Side-chain changes in a minibinder against arsenate reductase

The target is arsenate reductase from Actinomycetes.

Target sequence: MATDATPPWGPESCSLPTGEQPARVAEFDRLFADSVLRSARLSATRLDLVLPSAAEATARDLADREAGCCSFFTFDFAGAGTDVVMSISVPQAQVEVLDALTDRVDAVLAGRAPS

Starting binder sequence: SLAEWAAEMDRKLQKYMRNARELYEQIKAAPRVENDTFMLFMIIALAGVKIAERLAARLSGEERRYYLQAARELQEMIAWVEKKKNNG

Computed backbone of the complex, before any changes:
């Protein structure tokens, strides 16, 4: 009996119809474009994004959906006055993906320069 | 300077293209596209597209065409990987 089929690992939050996954990946770029005020790469494994507090609910929703799709991101949120800090962490083995995410955020911020 | 900025962005682009091509080959060889591998590839390939577009937007002539072609190559890999993920 071939049971190469995996049992469901609970609700499959990352098992949206496949045609919707590219749209969800673009939502991170949109969040970054709309909301990220600045970024700080605190270590090889940690990136902090400063968002206005109004964006916190959207950012938490995306973080929850991303955590359901990926095993390597850890997201934390901490208040900072009228802002919130979204912390994105990866294991050491995944530093290159955090590098790429950092570059995507930097590209978005640079595209805003003429405001 | 523009030249210094472009050299730094090109170095990043070449790294991301290399990494995206390696993941692309892993994805082609695997029977299914795992969620972690899909997201790793997408994050890296989309970073490459963004950098290539920034380079193309500020350069002209042969350099602009080169970077538009790099973006197109990455987008073709993205489209293929998305189709495989959709099929599996």
């Amino acid at each position: 009996m071939a049971t190469d089929a995996t049992p469901p690992w609970g609700p499959e939050s990352c098992s949206l119809p496949t045609g919707e996954q590219p749209a969800r990946v673009a939502e991170f770029d949109r969040l970054f474009a709309d909301s990220v005020l600045r970024s700080a790469r605190l270590s090889a494994t940690r990136l902090d994004l400063v968002l206005p507090s109004a964006a916190e609910a959207t950012a938490r929703d995306l973080a929850d959906r991303e955590a359901g799709c990926c095993s390597f991101f850890t997201f934390d949120f901490a208040g900072a006055g009228t802002d919130v800090v979204m912390s994105i962490s990866v294991p050491q083995a995944q530093v290159e993906v955090l590098d790429a995410l950092t570059d995507r955020v930097d590209a978005v911020l640079a595209g805003r320069a003429p405001s | 300077s523009l030249a210094e900025w472009a050299a730094e962005m090109d170095r990043k682009l070449q790294k991301y293209m290399r990494n995206a091509r390696e993941l692309y080959e892993q994805i082609k060889a695997a029977p299914r596209v795992e969620n972690d591998t899909f997201m790793l590839f997408m994050i890296i390939a989309l970073a490459g597209v963004k950098i290539a577009e920034r380079l193309a937007a500020r350069l002209s002539g042969e350099e602009r065409r080169y970077y538009l072609q790099a973006a197109r190559e990455l987008q073709e890999m993205i489209a293929w990987v998305e189709k495989k993920k959709n099929n599996g």

All structures and binding outcomes described here are computed, not measured.

With I44Y, the binder is expected to bind more tightly than the starting design. Ile44, on its second helix, only grazes the target's Ala100, whereas tyrosine packs against both Val97 and Ala100. The added nonpolar contact may outweigh a lost hydrogen bond from the binder's Tyr16 to the backbone of target Asp99. This variant becomes the running best.

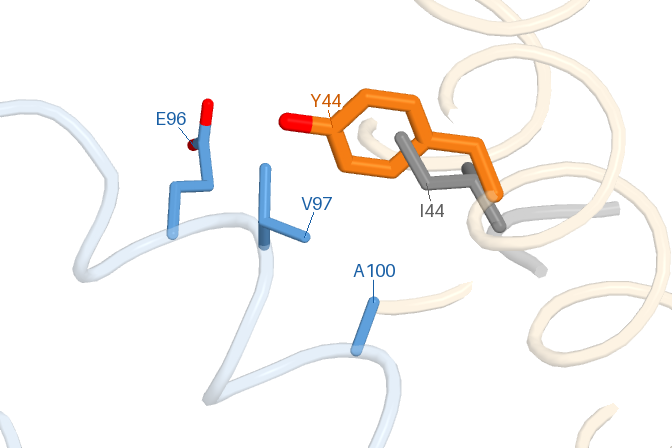
I44Y beside target Glu96, Val97 and Ala100, with the old side chain in gray, the new one in orange and target residues in blue. Here and below, any dashes link polar atoms that lie close in one sampled model; a bond that most other predictions lack is treated as absent in the text.

If the binder takes on K12E, F38W and K50E, its engagement is predicted to be severely impaired, so the running best stands. On the first helix, Lys12's salt bridge with target Asp103 gives way to two neighboring negative charges. On the second, Trp38 meets target Gln21, while position 50 loses its packing against target Ala107. Repulsion is a plausible cause, but no mutation is isolated.

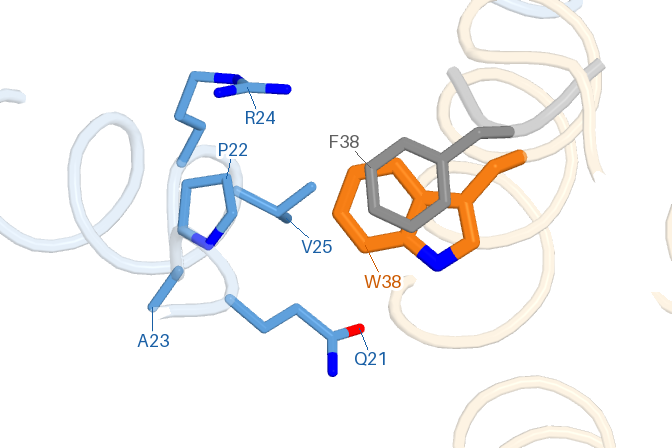
F38W beside the target stretch from Gln21 to Val25.

With I43E, modelled binding weakens sharply, and the mutation is dropped. Ile43, on the binder's second helix, nestles among the target's Phe72, Phe73, Val97 and Ala100. The variant cannot be placed reliably, probably because this nonpolar pocket offers a carboxylate nothing in exchange for the water it must shed.

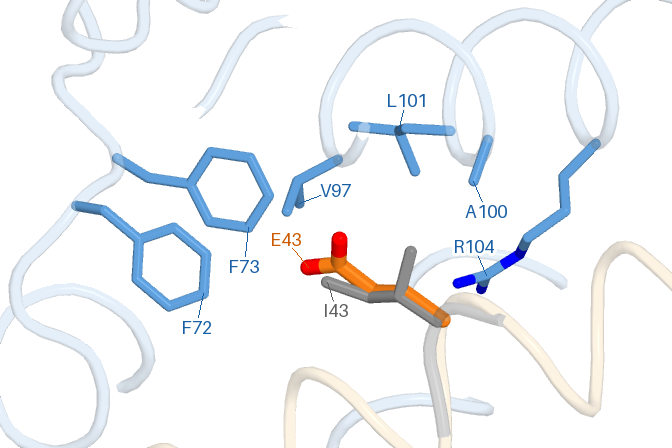
I43E laid onto the earlier pose, among target Phe72, Phe73, Val97, Ala100 and Leu101.

The combination of Y16E, L40Y and N86D appears to impair predicted binding and is set aside. The binder sits differently on the target. Position 16 trades target Ala100 and Asp103 for a salt bridge with Arg24, and position 40 leaves target Phe72 and Val97 for Val25, with hydrogen bonds to Asp29 and Arg104. On the third helix, position 86 leaves target Thr18 and approaches the like-charged Glu96. So broad a rearrangement cannot be traced to one mutation.

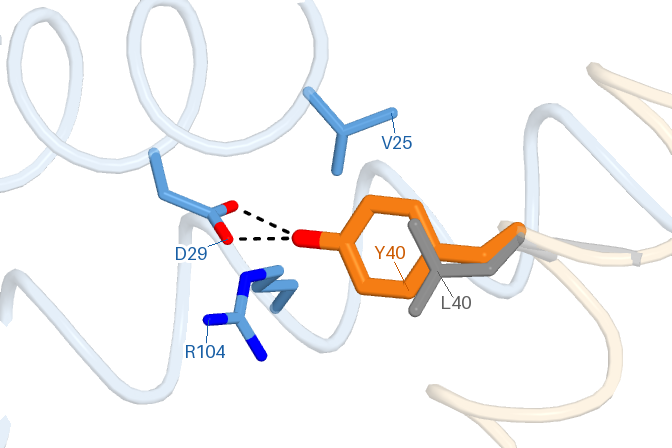
L40Y near target Val25, Asp29 and Arg104, with the old binder laid onto the new pose.

With L40A, the binder is expected to bind more tightly, and the mutation is kept. On the second helix, alanine retains leucine's contact with target Phe72 but gives up Val97. The binder's Lys15 and Tyr16 regain polar bonds to target Asp99, and its Met39 reaches target Phe72, although some packing against target Arg104 and Ala107 is lost. A smaller side chain may let the helices settle more comfortably.

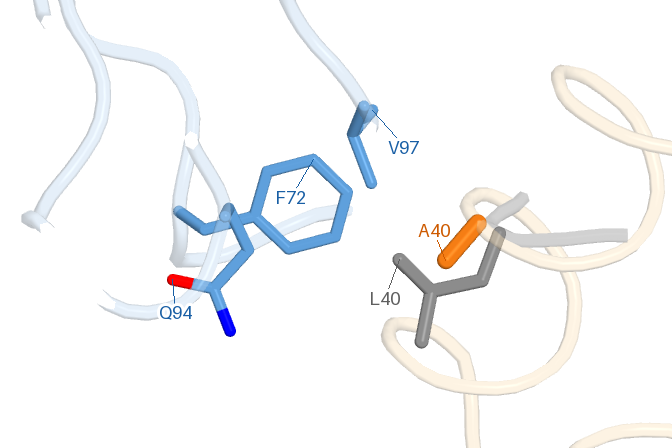
L40A near target Phe72, Gln94 and Val97.

If the binder takes on Y44I, its engagement is predicted to be enhanced, so isoleucine returns to the running best. Tyr44 lies against target Glu96, Val97 and Ala100 and hydrogen-bonds to the Val97 backbone; isoleucine keeps only the packing against Glu96 and Val97. These contacts do not explain the gain. Since tyrosine is favored alongside the binder's Leu40 and isoleucine alongside Ala40, the two positions, a helical turn apart, may be coupled.

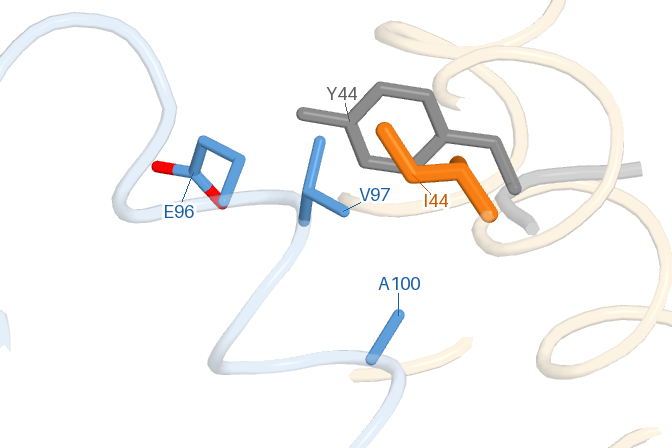
Y44I beside target Glu96, Val97 and Ala100.

With K15Y, N35T and A40L, computed binding weakens greatly, and none is retained. In the running best, Lys15 pairs with target Asp99, Asn35 brushes target Cys14 and Cys69, and Ala40 rests on target Phe72. The variant has no dependable placement. Loss of the salt bridge and renewed bulk at position 40 could both contribute.

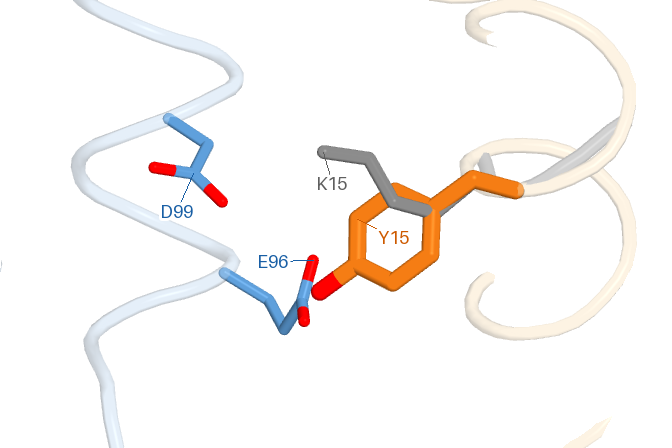
K15Y laid onto the earlier pose, near target Glu96 and Asp99.

E82K appears to impair predicted binding severely and is discarded. Glu82, on the binder's third helix, leans against target Pro22, while the lysine variant yields no trustworthy complex. That contact alone does not account for so large an effect, though the charge reversal may matter.

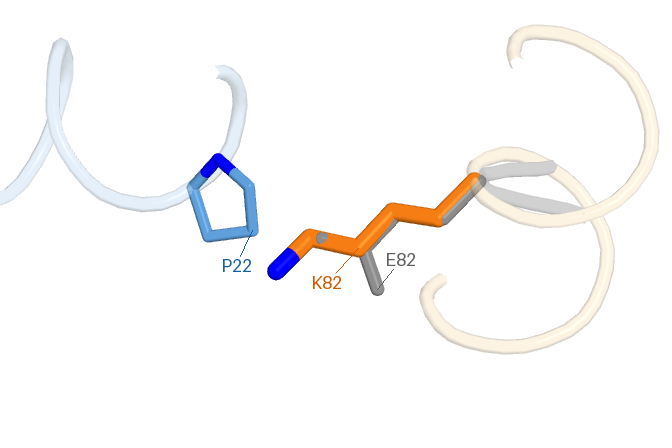
E82K laid onto the earlier pose, beside target Pro22.

With E82Q, the binder is expected to bind about as tightly, and the running best keeps Glu82. Glutamine has a similar shape and preserves the contact with target Pro22. A negative charge therefore seems unnecessary here, which suggests that lysine's difficulty lies in its positive charge or greater length.

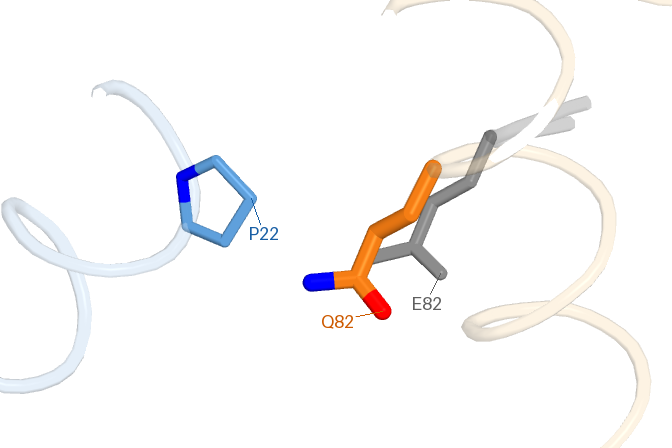
E82Q beside target Pro22.

If the binder takes on K15L, its engagement is predicted to be greatly impaired, so Lys15 stays. Leucine cannot form the salt bridge from the first helix to target Asp99, and the variant's placement is uncertain. This single mutation strengthens the inference that the charge pair matters, in keeping with the round containing K15Y.

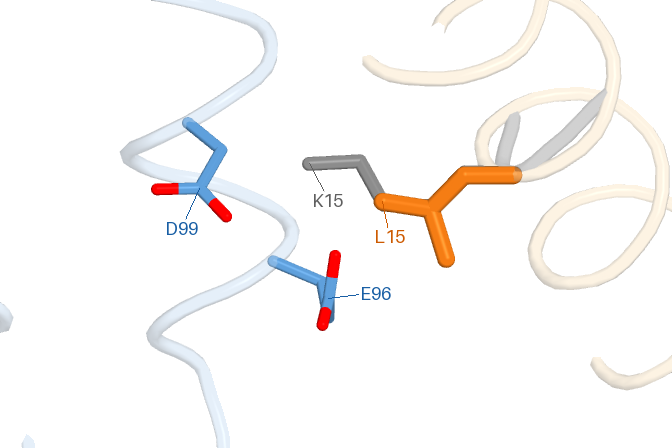
K15L laid onto the earlier pose, near target Glu96 and Asp99.

With D36L, modelled binding weakens markedly, and the mutation is rejected. Asp36, early in the binder's second helix, packs against the target loop at Ser71 and Phe72 and hydrogen-bonds to both the side chain and backbone of Ser71. Leucine covers target Cys70, Ser71 and Phe72 but forms neither bond. Packing apparently cannot replace polar recognition of this loop.

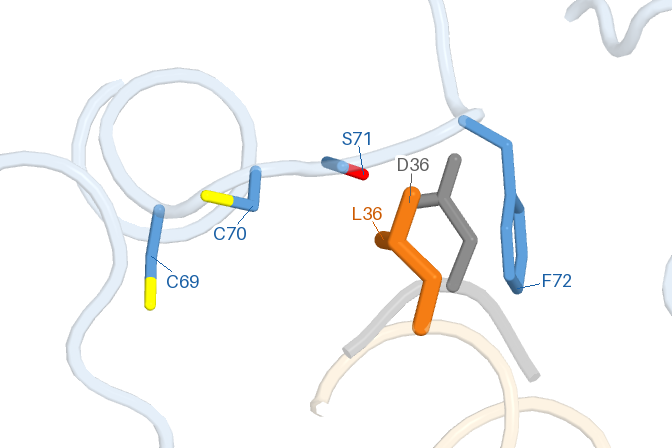
D36L beside target Cys69, Cys70, Ser71 and Phe72.

Together, N35K, D36W and F38N appear to impair predicted binding heavily, leaving the running best unchanged. Lys35 touches target Cys69 but brings positive charge near target Arg24. Trp36 lies against target Phe72 and Gln94 without the bonds to Ser71, while Asn38 keeps phenylalanine's contact with target Gln21. The missing hydrogen bonds echo D36L, though repulsion may add to the cost.

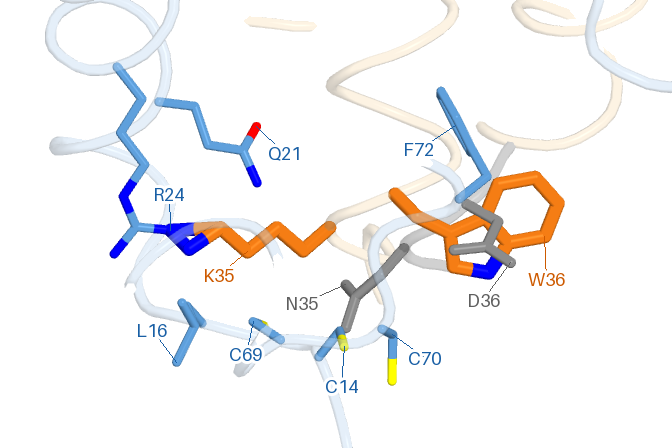
D36W and N35K near target Cys14, Arg24, Cys69, Cys70 and Phe72.

With R54M, the binder is expected to bind about as tightly, and Arg54 remains. This second-helix arginine only skims target Ala107. Methionine packs against it, and the backbone of the binder's Leu46 gains a hydrogen bond to target Arg104. Extra contact in this region seems to count for little.

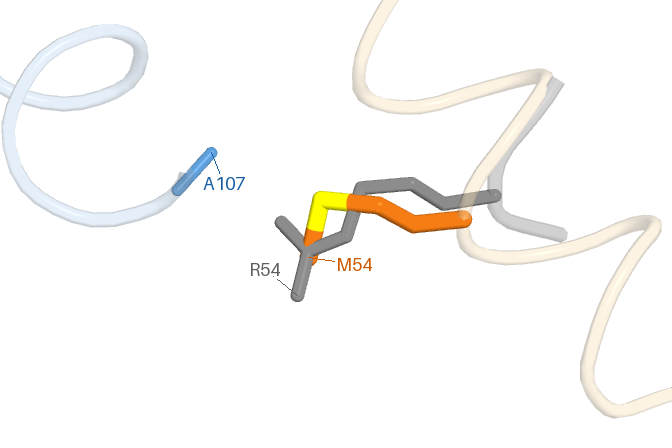
R54M beside target Ala107.

If the binder takes on N19L, M42S and K50T, its engagement is predicted to be enhanced, and all three enter the running best. On the first helix, position 19 exchanges a hydrogen bond to target Glu96 for packing against it. On the second, Ser42, like methionine, scarcely reaches target Val25, while Thr50 grazes target Ala107 and removes a positive charge from beside target Arg104. Relief of repulsion is a reasonable explanation, but the individual contributions are unresolved.

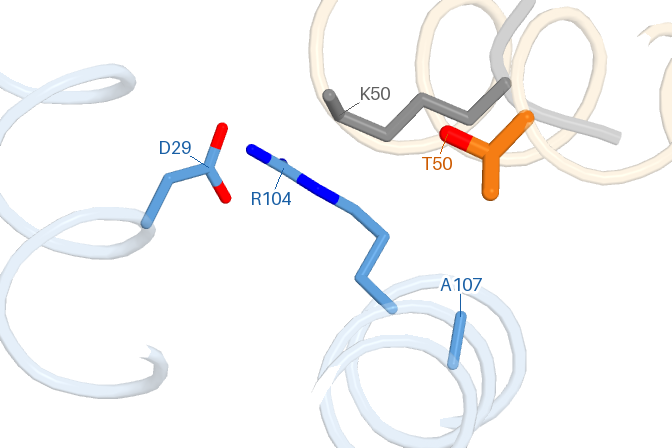
K50T near target Asp29, Arg104 and Ala107.

With D36E, computed binding holds roughly steady, and the running best keeps Asp36. Glutamate packs against target Cys70 and Phe72 and preserves the hydrogen bonds to the side chain and backbone of Ser71. Set beside the leucine and tryptophan variants, this suggests that the carboxylate matters more than its exact reach.

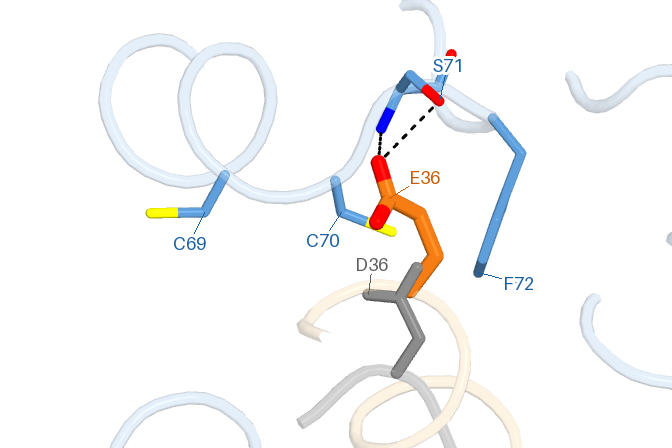
D36E beside target Cys69, Cys70, Ser71 and Phe72.

L46V appears to have little effect on predicted binding and is not carried forward. Leu46, on the binder's second helix, rests against target Arg104. Valine does too, adding a hydrogen bond through its own backbone and contact with target Val25, while the binder's Ile78 meets target Pro22. These additions bring no evident advantage, so either aliphatic residue seems adequate.

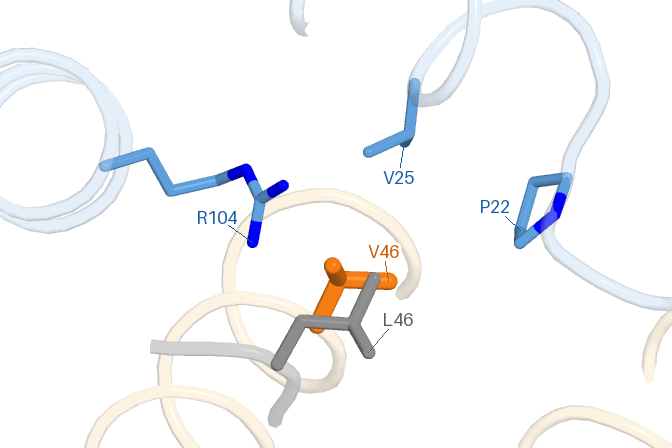
L46V among target Pro22, Val25 and Arg104.

With Y16H, the binder is expected to bind about as tightly, and Tyr16 stays. Histidine retains packing against target Ala100 and a hydrogen bond to Asp103, but loses tyrosine's packing against Asp103 and its bonds to the backbone of Asp99 and Ala100. New contacts from the binder's Ile51 and Arg54, to target Asp103 and Ala107 respectively, may compensate.

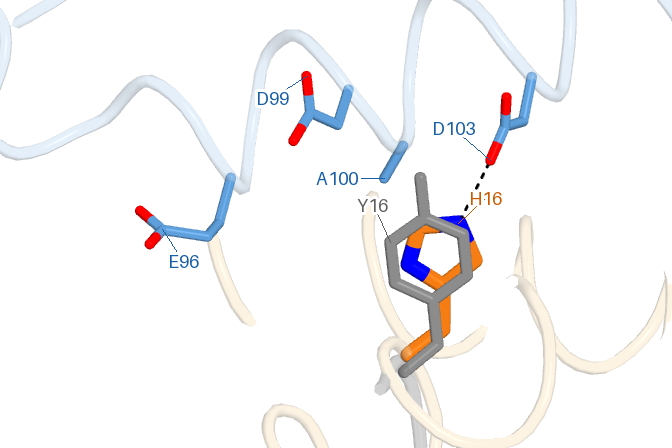
Y16H near target Glu96, Asp99, Ala100 and Asp103.

The best design overall carries N19L, L40A, M42S and K50T. It is predicted to bind far better than the starting design, and its interface is modelled with confidence.

Final binder sequence: SLAEWAAEMDRKLQKYMRLARELYEQIKAAPRVENDTFMAFSIIALAGVTIAERLAARLSGEERRYYLQAARELQEMIAWVEKKKNNG

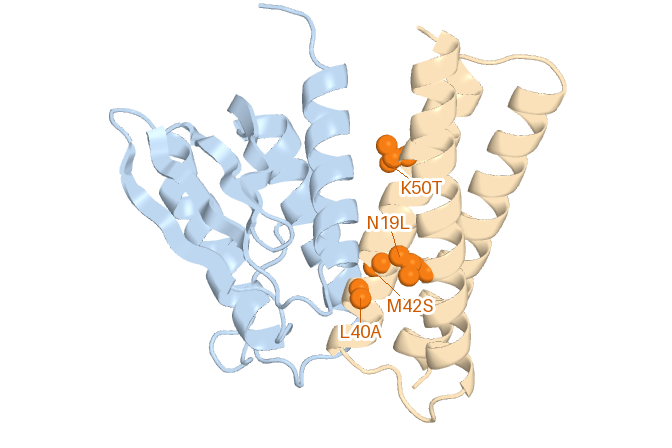
The final complex, with the target in pale blue, the binder in pale orange and side chains that differ from the start as orange spheres.

The predictions favor a nonpolar center on the binder's second helix. Ile43 sits among target Phe73, Val97, Ala100 and Leu101, flanked by the binder's Met39, Ala47 and a leucine or valine at 46. A small residue at 40 is preferred, with isoleucine at 44 in that setting. Around this center they favor specific polar partners: aspartate or glutamate at 36 for target Ser71, lysine at 15 for target Asp99, probably lysine at 12 for target Asp103, and a hydrogen-bonding ring at 16 for target Ala100 and Asp103. Glutamate or glutamine serves at 82, against target Pro22.

They disfavor a carboxylate at binder position 43, nonpolar replacements at 15 or 36, and lysine at 82. Less certainly, because the evidence comes from combined mutations, they also discourage negative charge beside target Asp103 and positive charge beside target Arg24 or Arg104.